The target was a DUF1818 domain-containing protein from Cyanobacteriota: MKQKVLEGNGWRLGWNPEADNFRGLIAGPDWALELTAAELKDFCRLARQLDSTMNAMTVQLVDEERLSCEQETQIVWLEAEGFPTCYGLRFILLTGRKCEGEWPPDVVPQLISALDQLPFRDL

The starting nanobody, numbered sequentially along its chain rather than by an antibody scheme, was: QVQLQESGGGLVQPGSSLRLSCAASGFTFSDYLMAWVRQAPGKGPEWVSSIAGDGSIIIYATSVKGRFSISRDNPSKTLYLQMNSLRPEDSAVYYCARASTPGEGGGLAYRGQGTQVTVSS

Modelled complex:
């Protein structure tokens, strides 16, 4: 089990299973947040669910409509906003730390694709 | 066999509220994403809002977010749209729609007859 950092233009995802508390990292163009394993797990699950929902909306008659699609758990809130094929992502941590960040639409496709590369065997 | 029947439309003044209902039958209601779509005279259909089968994901067109609220009651097989702060540009026939499966060609394949909403000063 090894630490891993995935990154592209405007985003980073990190996993360090040997860290005490904050095993996860998400980052945008000019910000970064350390996350617990539970927070990162919820983020990844919600991000995939929202992306799937946005893709399903591309088959509607009004692909040119701007959408706001949001979902939350007890610890993470996530919103996809924009067009189904070109949307930004906004993250809010609902625990006591109350952190937030966002990714612009040109970053989101690579970020979503990278979620599958995180080694979640011990989450 | 899929049947959707909208109700609750009417003529109201700007700033008013209306609640639309849609009675569904002929399919397992809780298995499907449901939507409201509206169509004004001379325009194409405009998607308004969708809700996942179990209600866990709600989606709004940005033009109505904060003013409209979609909900469903799966035991009674009913879809709702609460419309607050109505504006003249909300005037349209409102349709309840069920999302199709990928095998059905995609989109919002099934609609009811619609209910007219007119917002006029």
């Amino acid at each position: 089990m090894k630490q891993k950092v995935l990154e592209g233009n405007g985003w980073r995802l990190g996993w360090n299973p040997e860290a005490d508390n904050f095993r996860g990292l998400i980052a945008g163009p000019d910000w970064a947040l350390e996350l617990t394993a539970a927070e990162l797990k919820d983020f990844c699950r919600l991000a995939r669910q929202l992306d799937s929902t946005m893709n399903a909306m591309t088959v509607q008659l009004v692909d040119e409509e701007r959408l706001s699609c949001e979902q939350e758990t007890q610890i993470v809130w996530l919103e996809a906003e924009g067009f189904p094929t070109c949307y930004g992502l906004r993250f809010i941590l609902l625990t006591g730390r109350k952190c937030e960040g966002e990714w612009p639409p040109d970053v989101v496709p690579q970020l979503i694709s990278a979620l599958d590369q995180l080694p979640f065997r011990d989450l | 066999q899929v049947q959707l029947q909208e109700s609750g439309g009417g003529l109201v003044q700007p700033g008013s509220s209306l609640r639309l209902s849609c009675a569904a039958s002929g399919f397992t209601f809780s298995d499907y994403l449901m939507a409201w779509v509206r169509q004004a005279p001379g325009k194409g259909p405009e998607w308004v809002s969708s809700i996942a089968g179990d209600g866990s994901i709600i989606i709004y067109a940005t033009s109505v977010k904060g003013r409209f609220s979609i909900s469903r009651d799966n035991p009674s097989k009913t879809l709702y749209l609460q419309m607050n702060s109505l504006r003249p540009e909300d005037s349209a026939v409102y349709y309840c729609a069920r999302a199709s499966t990928p095998g059905e060609g995609g989109g919002l394949a099934y609609r009811g007859q619609g209910t007219q909403v007119t917002v006029s000063s």

However plausible they seem, the structures and binding effects described here were computed, not measured.

We began with the binder's Ile59Gln mutant, and the predicted verdict was an impaired binder. In the parent, meaning the best design so far, this CDR2 isoleucine lay against the target's Thr53, Met57, Leu67 and Cys69. The mutant could not be placed reliably, but a polar amide probably suited that largely hydrophobic patch poorly.

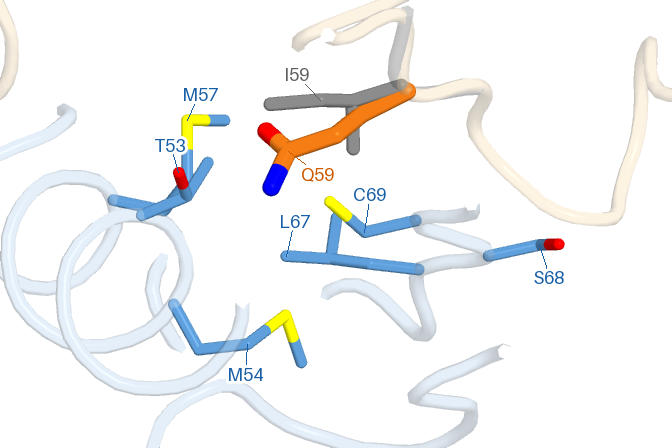
Ile59Gln is laid onto the parent's pose, with the old side chain gray, the new one orange, and target residues including Thr53, Met57, Leu67 and Cys69 blue. Dashes in these pictures mark polar contacts in a single prediction; the text follows the consensus of the predictions, so the two can differ.

Incorporating Ile57Thr, also in CDR2, was predicted to reduce affinity. The isoleucine had rested on the target's Gln71. The shorter threonine may have covered less of that residue, though there was no dependable pose to check.

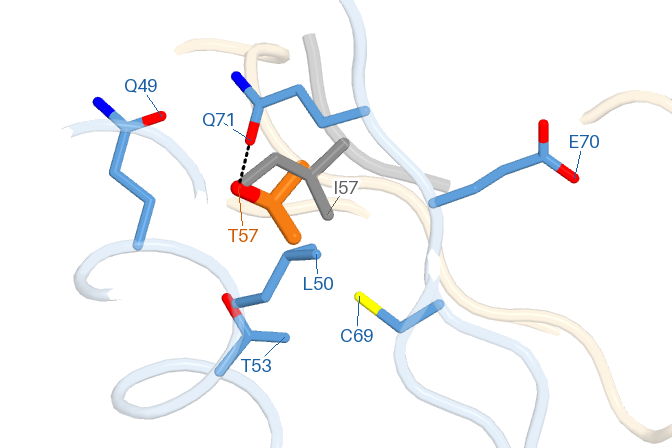
Ile57Thr is shown near the target's Thr53, Cys69 and Gln71.

The computed effect of Ile59Leu on binding was detrimental. Leucine kept the size and hydrophobicity of isoleucine but moved the branch point, so shape may have mattered against the target's Met57, Leu67 and Cys69 in this parent. Its own contacts remained uncertain.

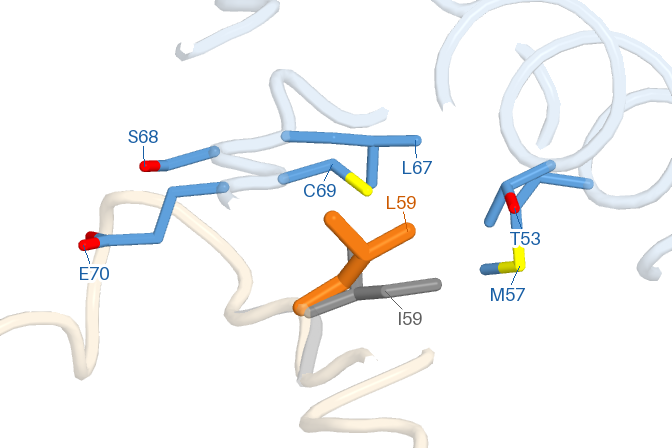
Ile59Leu is overlaid on the parent's pose beside the target's Met57, Leu67 and Cys69.

The Ile59Tyr mutant, set against the parent, was modelled as a weaker binder. No trustworthy pose emerged, but a large aromatic ring may have crowded the patch that isoleucine had occupied.

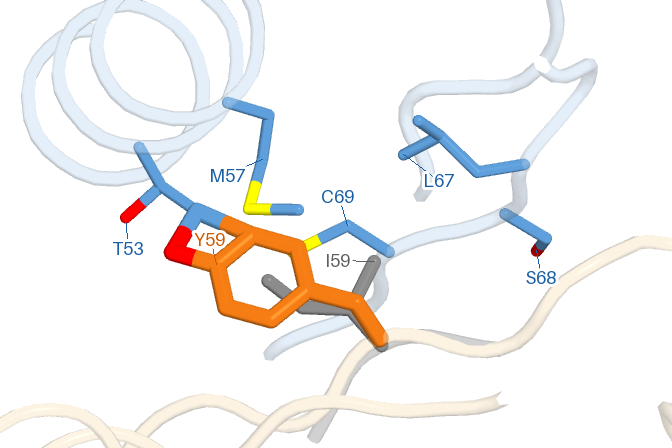
Ile59Tyr appears with the target's Thr53, Met57, Leu67 and Cys69.

Next came Ser56Pro/Ile59Thr/Leu108Ser, and the prediction was impaired binding. Besides altering the packed Ile59, it changed CDR2's Ser56 and CDR3's Leu108, which had only grazed the target's Gln71 and Gln60, respectively. With three replacements and no settled structure, none could be singled out.

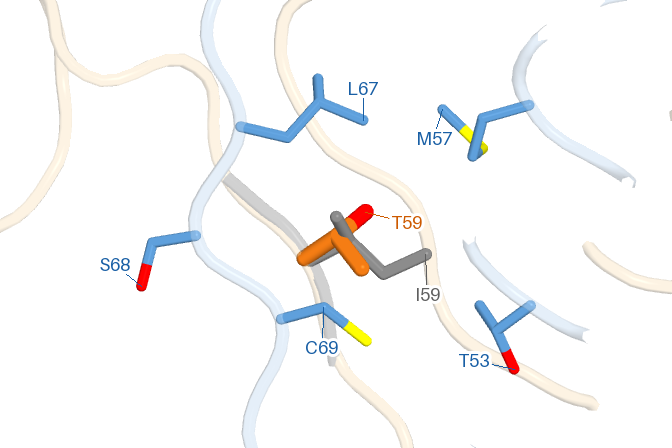
Ile59Thr is superimposed on the parent's pose near the target's Met57, Leu67 and Cys69.

Introducing Ser50Val in CDR2 was expected to lower affinity. The serine had made only glancing contact with the target's Met57 and Gln60, and the mutant's placement was unclear, so the contacts did not explain the loss.

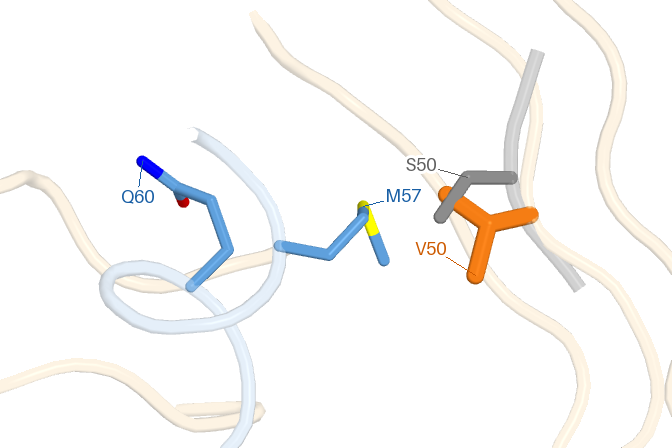
Ser50Val is drawn with the target's Met57 and Gln60.

The modelled effect of Ile57Gln was unfavorable. Like threonine, glutamine put a polar group where isoleucine had met the target's Gln71, and it too gave no reliable pose. Together they suggested a preference for nonpolar packing here.

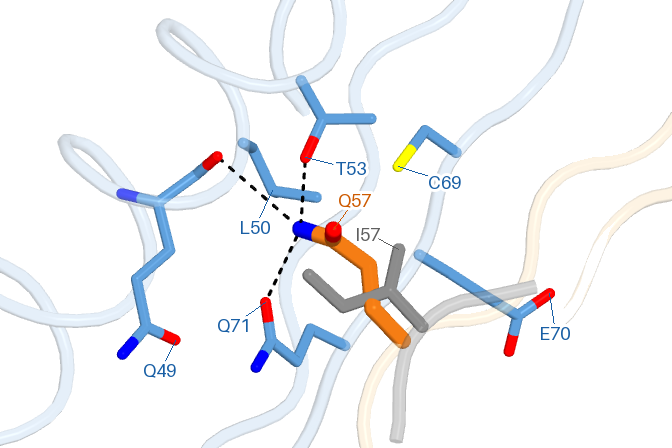
Ile57Gln is shown beside the target's Thr53, Cys69 and Gln71.

Compared with the parent, Ile59Val was predicted to bind about equally well. Valine kept the target's Leu67 and Cys69 while giving up Thr53 and Met57, so a smaller residue with the same branching apparently sufficed. The starting design remained the parent.

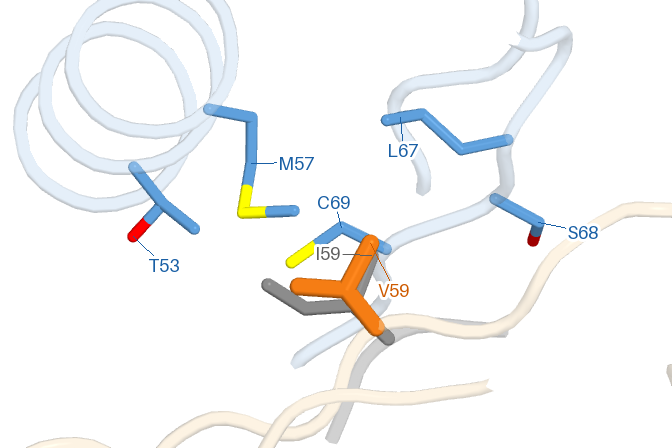
Ile59Val appears among the target's Thr53, Met57, Leu67 and Cys69.

For Ser50Thr/Ile58His/Ala99Asp, the computed verdict was an improved binder, and it became the parent. In CDR2, Ile58 had only skimmed the target strand from Ser68 to Glu70, whereas His58 formed a backbone-to-backbone hydrogen bond with Glu70. In CDR3, Ala99 had lacked a steady partner, whereas Asp99 lay against the target's Gln60 and hydrogen-bonded to it, as a carboxylate readily does with an amide. The binder's Thr50 merely brushed the target's Met57. Either new bond could have helped, but their contributions were not separated.

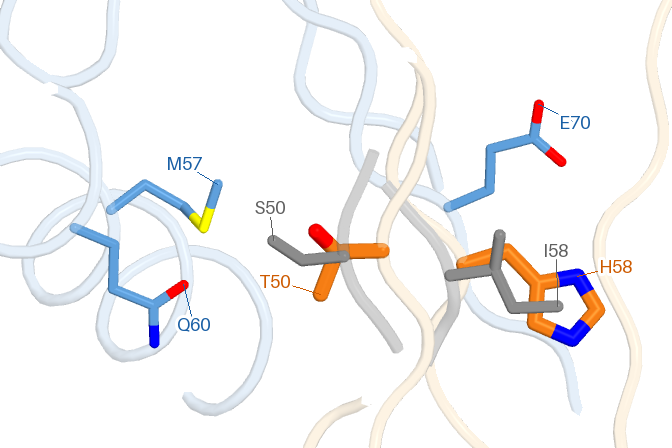
Ile58His and Ser50Thr are shown with the target's Met57, Gln60 and Glu70.

Incorporating Leu33Phe in CDR1 was predicted to boost affinity greatly, and it was carried forward. Leucine had scarcely reached the target's Gln60, and phenylalanine made no lasting target contact, so the contacts did not account for the gain. The ring may have supported the binder's own loops, but that was conjecture.

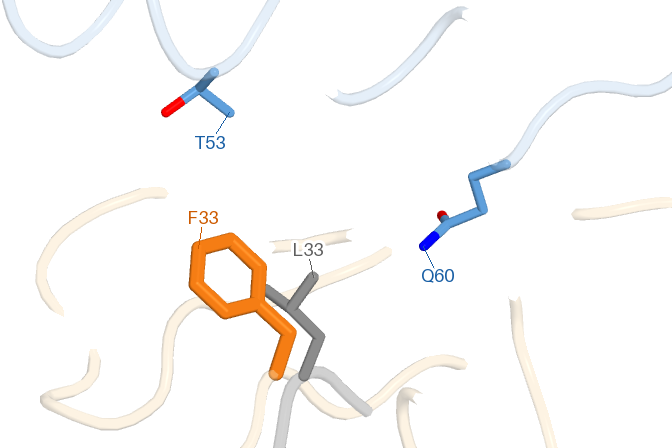
Leu33Phe is drawn with the target's Thr53 and Gln60.

The predicted effect of Ile57Arg was detrimental. In this parent, isoleucine packed against the target's Thr53 and Gln71. Arginine kept both, reached Cys69 and hydrogen-bonded to Thr53. Perhaps confining a flexible, charged side chain cost more than those contacts returned, in keeping with the earlier polar replacements here.

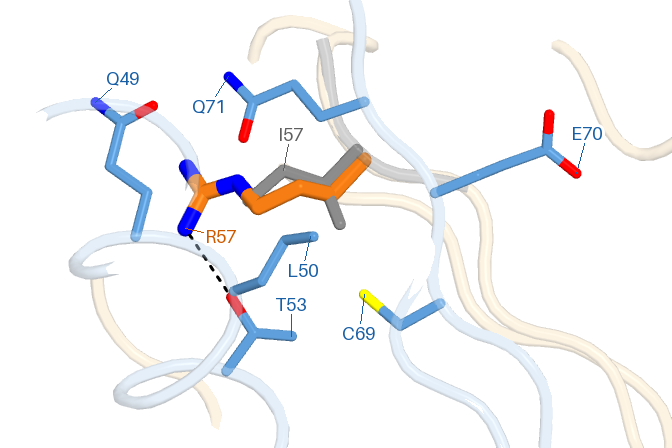
Ile57Arg appears beside the target's Thr53, Cys69 and Gln71.

The His58Lys/Ile59Trp/Gly105Ile mutant, set against the parent, was modelled as a far weaker binder. Lys58 lost the backbone bond to the target's Glu70, and Trp59 exchanged the target's Leu67 for Thr53. Meanwhile, Ile105 in CDR3 gained packing against the target's Ala56, Met57 and Gln60. The combined result could not show how each replacement would fare alone.

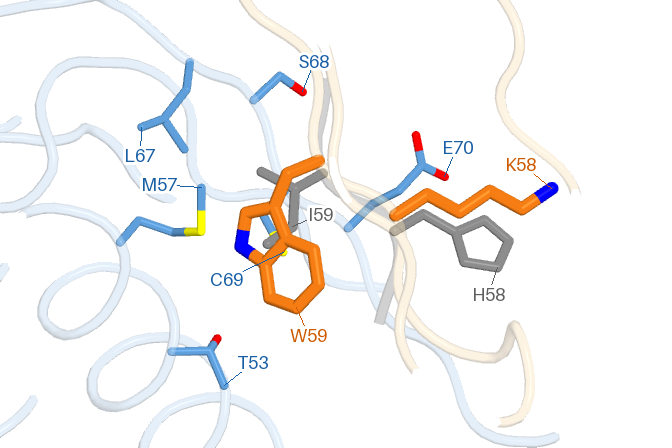
Ile59Trp and His58Lys are shown with the target's Thr53, Met57, Leu67 and Glu70.

Then came His58Ala, with a predicted verdict of severely impaired binding. The backbone bond to the target's Glu70 disappeared, and a new one from the binder's Ser56 backbone to the target's Gln71 did not compensate. Alanine has the same backbone groups as histidine, so the histidine side chain probably helped position the chain for pairing.

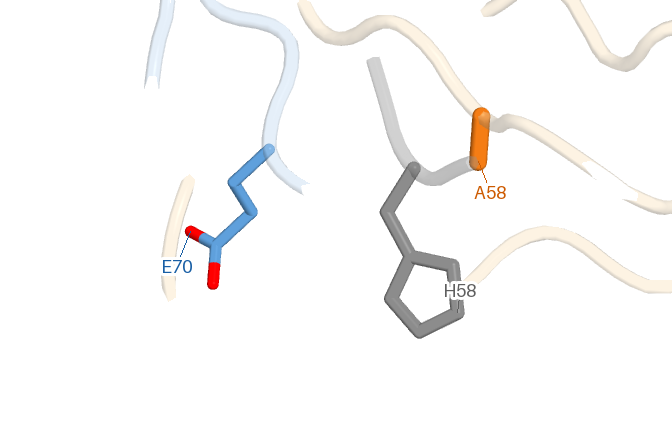
His58Ala is drawn beside the target's Glu70.

Introducing Thr50Ser/His58Ala/Ile59Trp was expected to cut affinity sharply. The binder's Thr50 had held no steady target contact, but His58 had paired with the target strand and Ile59 had filled the adjoining patch. No convincing pose was obtained, and His58Ala alone had already caused a large predicted loss.

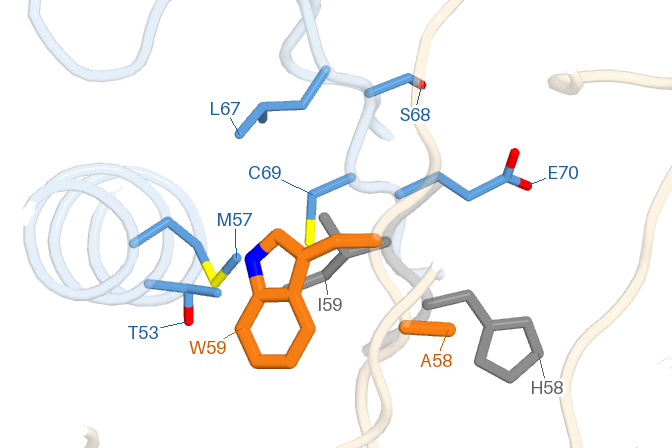
Ile59Trp and His58Ala appear with the target's Met57, Leu67, Cys69 and Glu70.

The computed effect of Ile59Leu in the current parent was neutral, and it was not kept. Leucine retained the target's Met57 and Cys69 and traded Leu67 for Thr53. The same replacement had hurt the starting design, so the intervening changes may have made this position more tolerant.

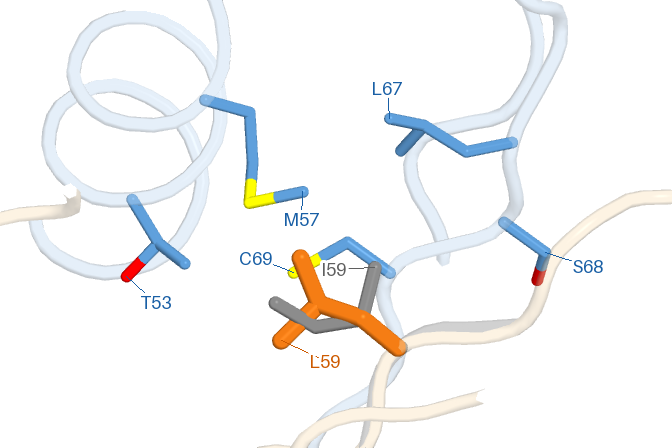
Ile59Leu is shown among the target's Thr53, Met57, Leu67 and Cys69.

Against the parent, Gly105Ile alone was predicted to be a stronger binder, and it was carried forward. Glycine had hardly met the target's Gln60, whereas isoleucine covered Ala56, Met57 and Gln60, plausibly burying more of that helical surface. The binder's Thr62 also gained a hydrogen bond to the backbone of the target's Arg66. In the earlier triple mutant, the accompanying replacements had apparently masked this benefit.

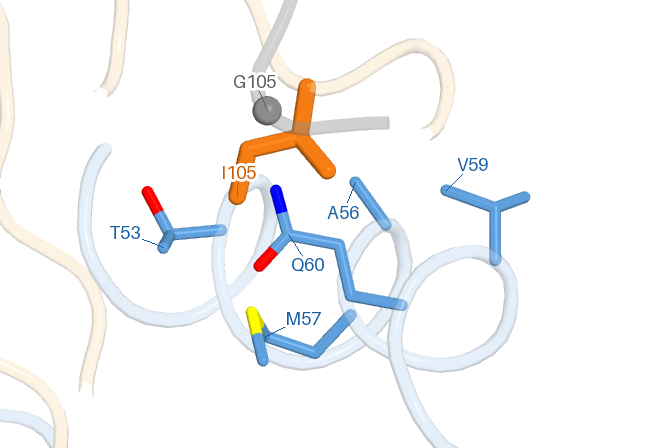
Gly105Ile is drawn with the target's Ala56, Met57 and Gln60.

For Gly107Pro in CDR3, the modelled verdict was an equivalent binder, so the parent stayed. Both residues only grazed the target's Val59. The backbone of the binder's Gly106 gained a hydrogen bond to the target's Gln60, but with no evident net benefit.

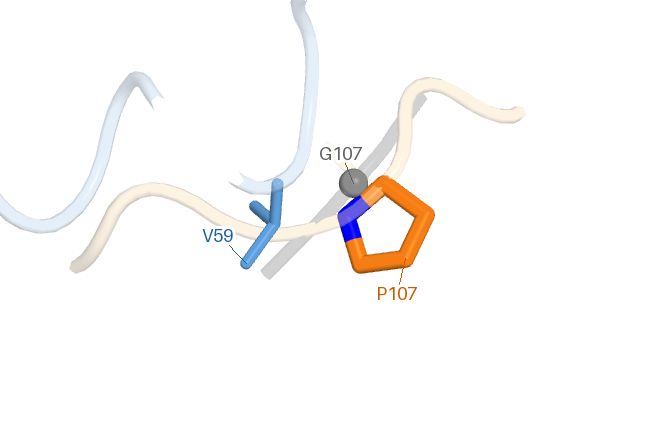
Gly107Pro appears beside the target's Val59.

Incorporating Ile59Trp alone was predicted to reduce affinity greatly. Tryptophan kept the target's Met57, Leu67 and Cys69 and added Thr53, while other binder residues gained contacts with the target's Met57 and Glu81. However, the target's Glu70 lost both its backbone bond to the binder's His58 and its salt bridge to the binder's Lys65, and the newly gained bond to the target's Arg66 vanished. The bulky ring seemed to buy packing at the expense of strand pairing.

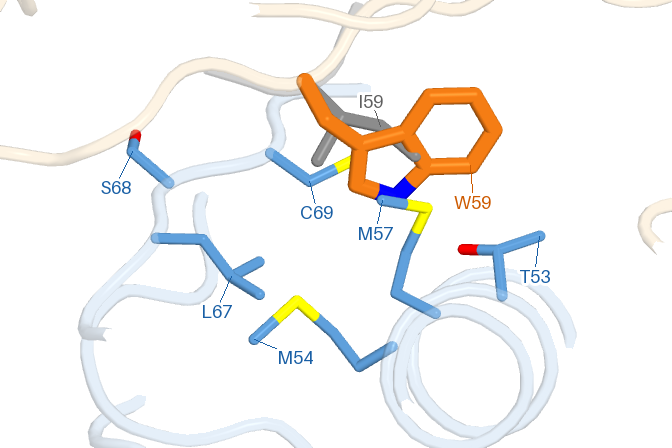
Ile59Trp is shown with the target's Thr53, Met57, Leu67 and Cys69.

The best design overall carried Leu33Phe/Ser50Thr/Ile58His/Ala99Asp/Gly105Ile, had a confidently modelled interface, and was predicted to bind far better than the start: QVQLQESGGGLVQPGSSLRLSCAASGFTFSDYFMAWVRQAPGKGPEWVSTIAGDGSIHIYATSVKGRFSISRDNPSKTLYLQMNSLRPEDSAVYYCARDSTPGEIGGLAYRGQGTQVTVSS

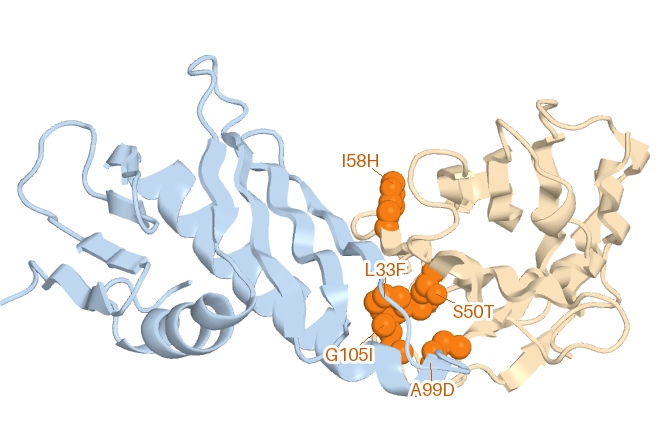
The whole final complex shows the target in pale blue and the binder in pale orange, with side chains that differ from the start as orange spheres.

What the predictions favored was, first, backbone pairing along the target's strand and adjoining loop. The binder's His58, Tyr60 and Thr62 bonded to the target's Glu70, Ser68 and Arg66, respectively, and of the residues tried at position 58, only histidine showed that bond. Alongside, the binder's positively charged Lys65 formed salt bridges with the target's Glu70 and Glu79.

Second, they favored nonpolar packing of the appropriate size. The binder's framework Trp47 covered the target's Met57, Leu61 and Leu67, and isoleucine served well at binder positions 57, 59 and 105. The target's Gln60 took hydrogen bonds from the binder's Thr50 and Asp99 and packing from Ile105 and Leu108. Phenylalanine at binder position 33 was strongly favored despite lacking a steady contact.

On the binder, the predictions argued against polar or charged residues at 57, polar or aromatic residues at 59, valine at 50, and giving up histidine at 58. Above all, they favored added packing that left the backbone pairing intact.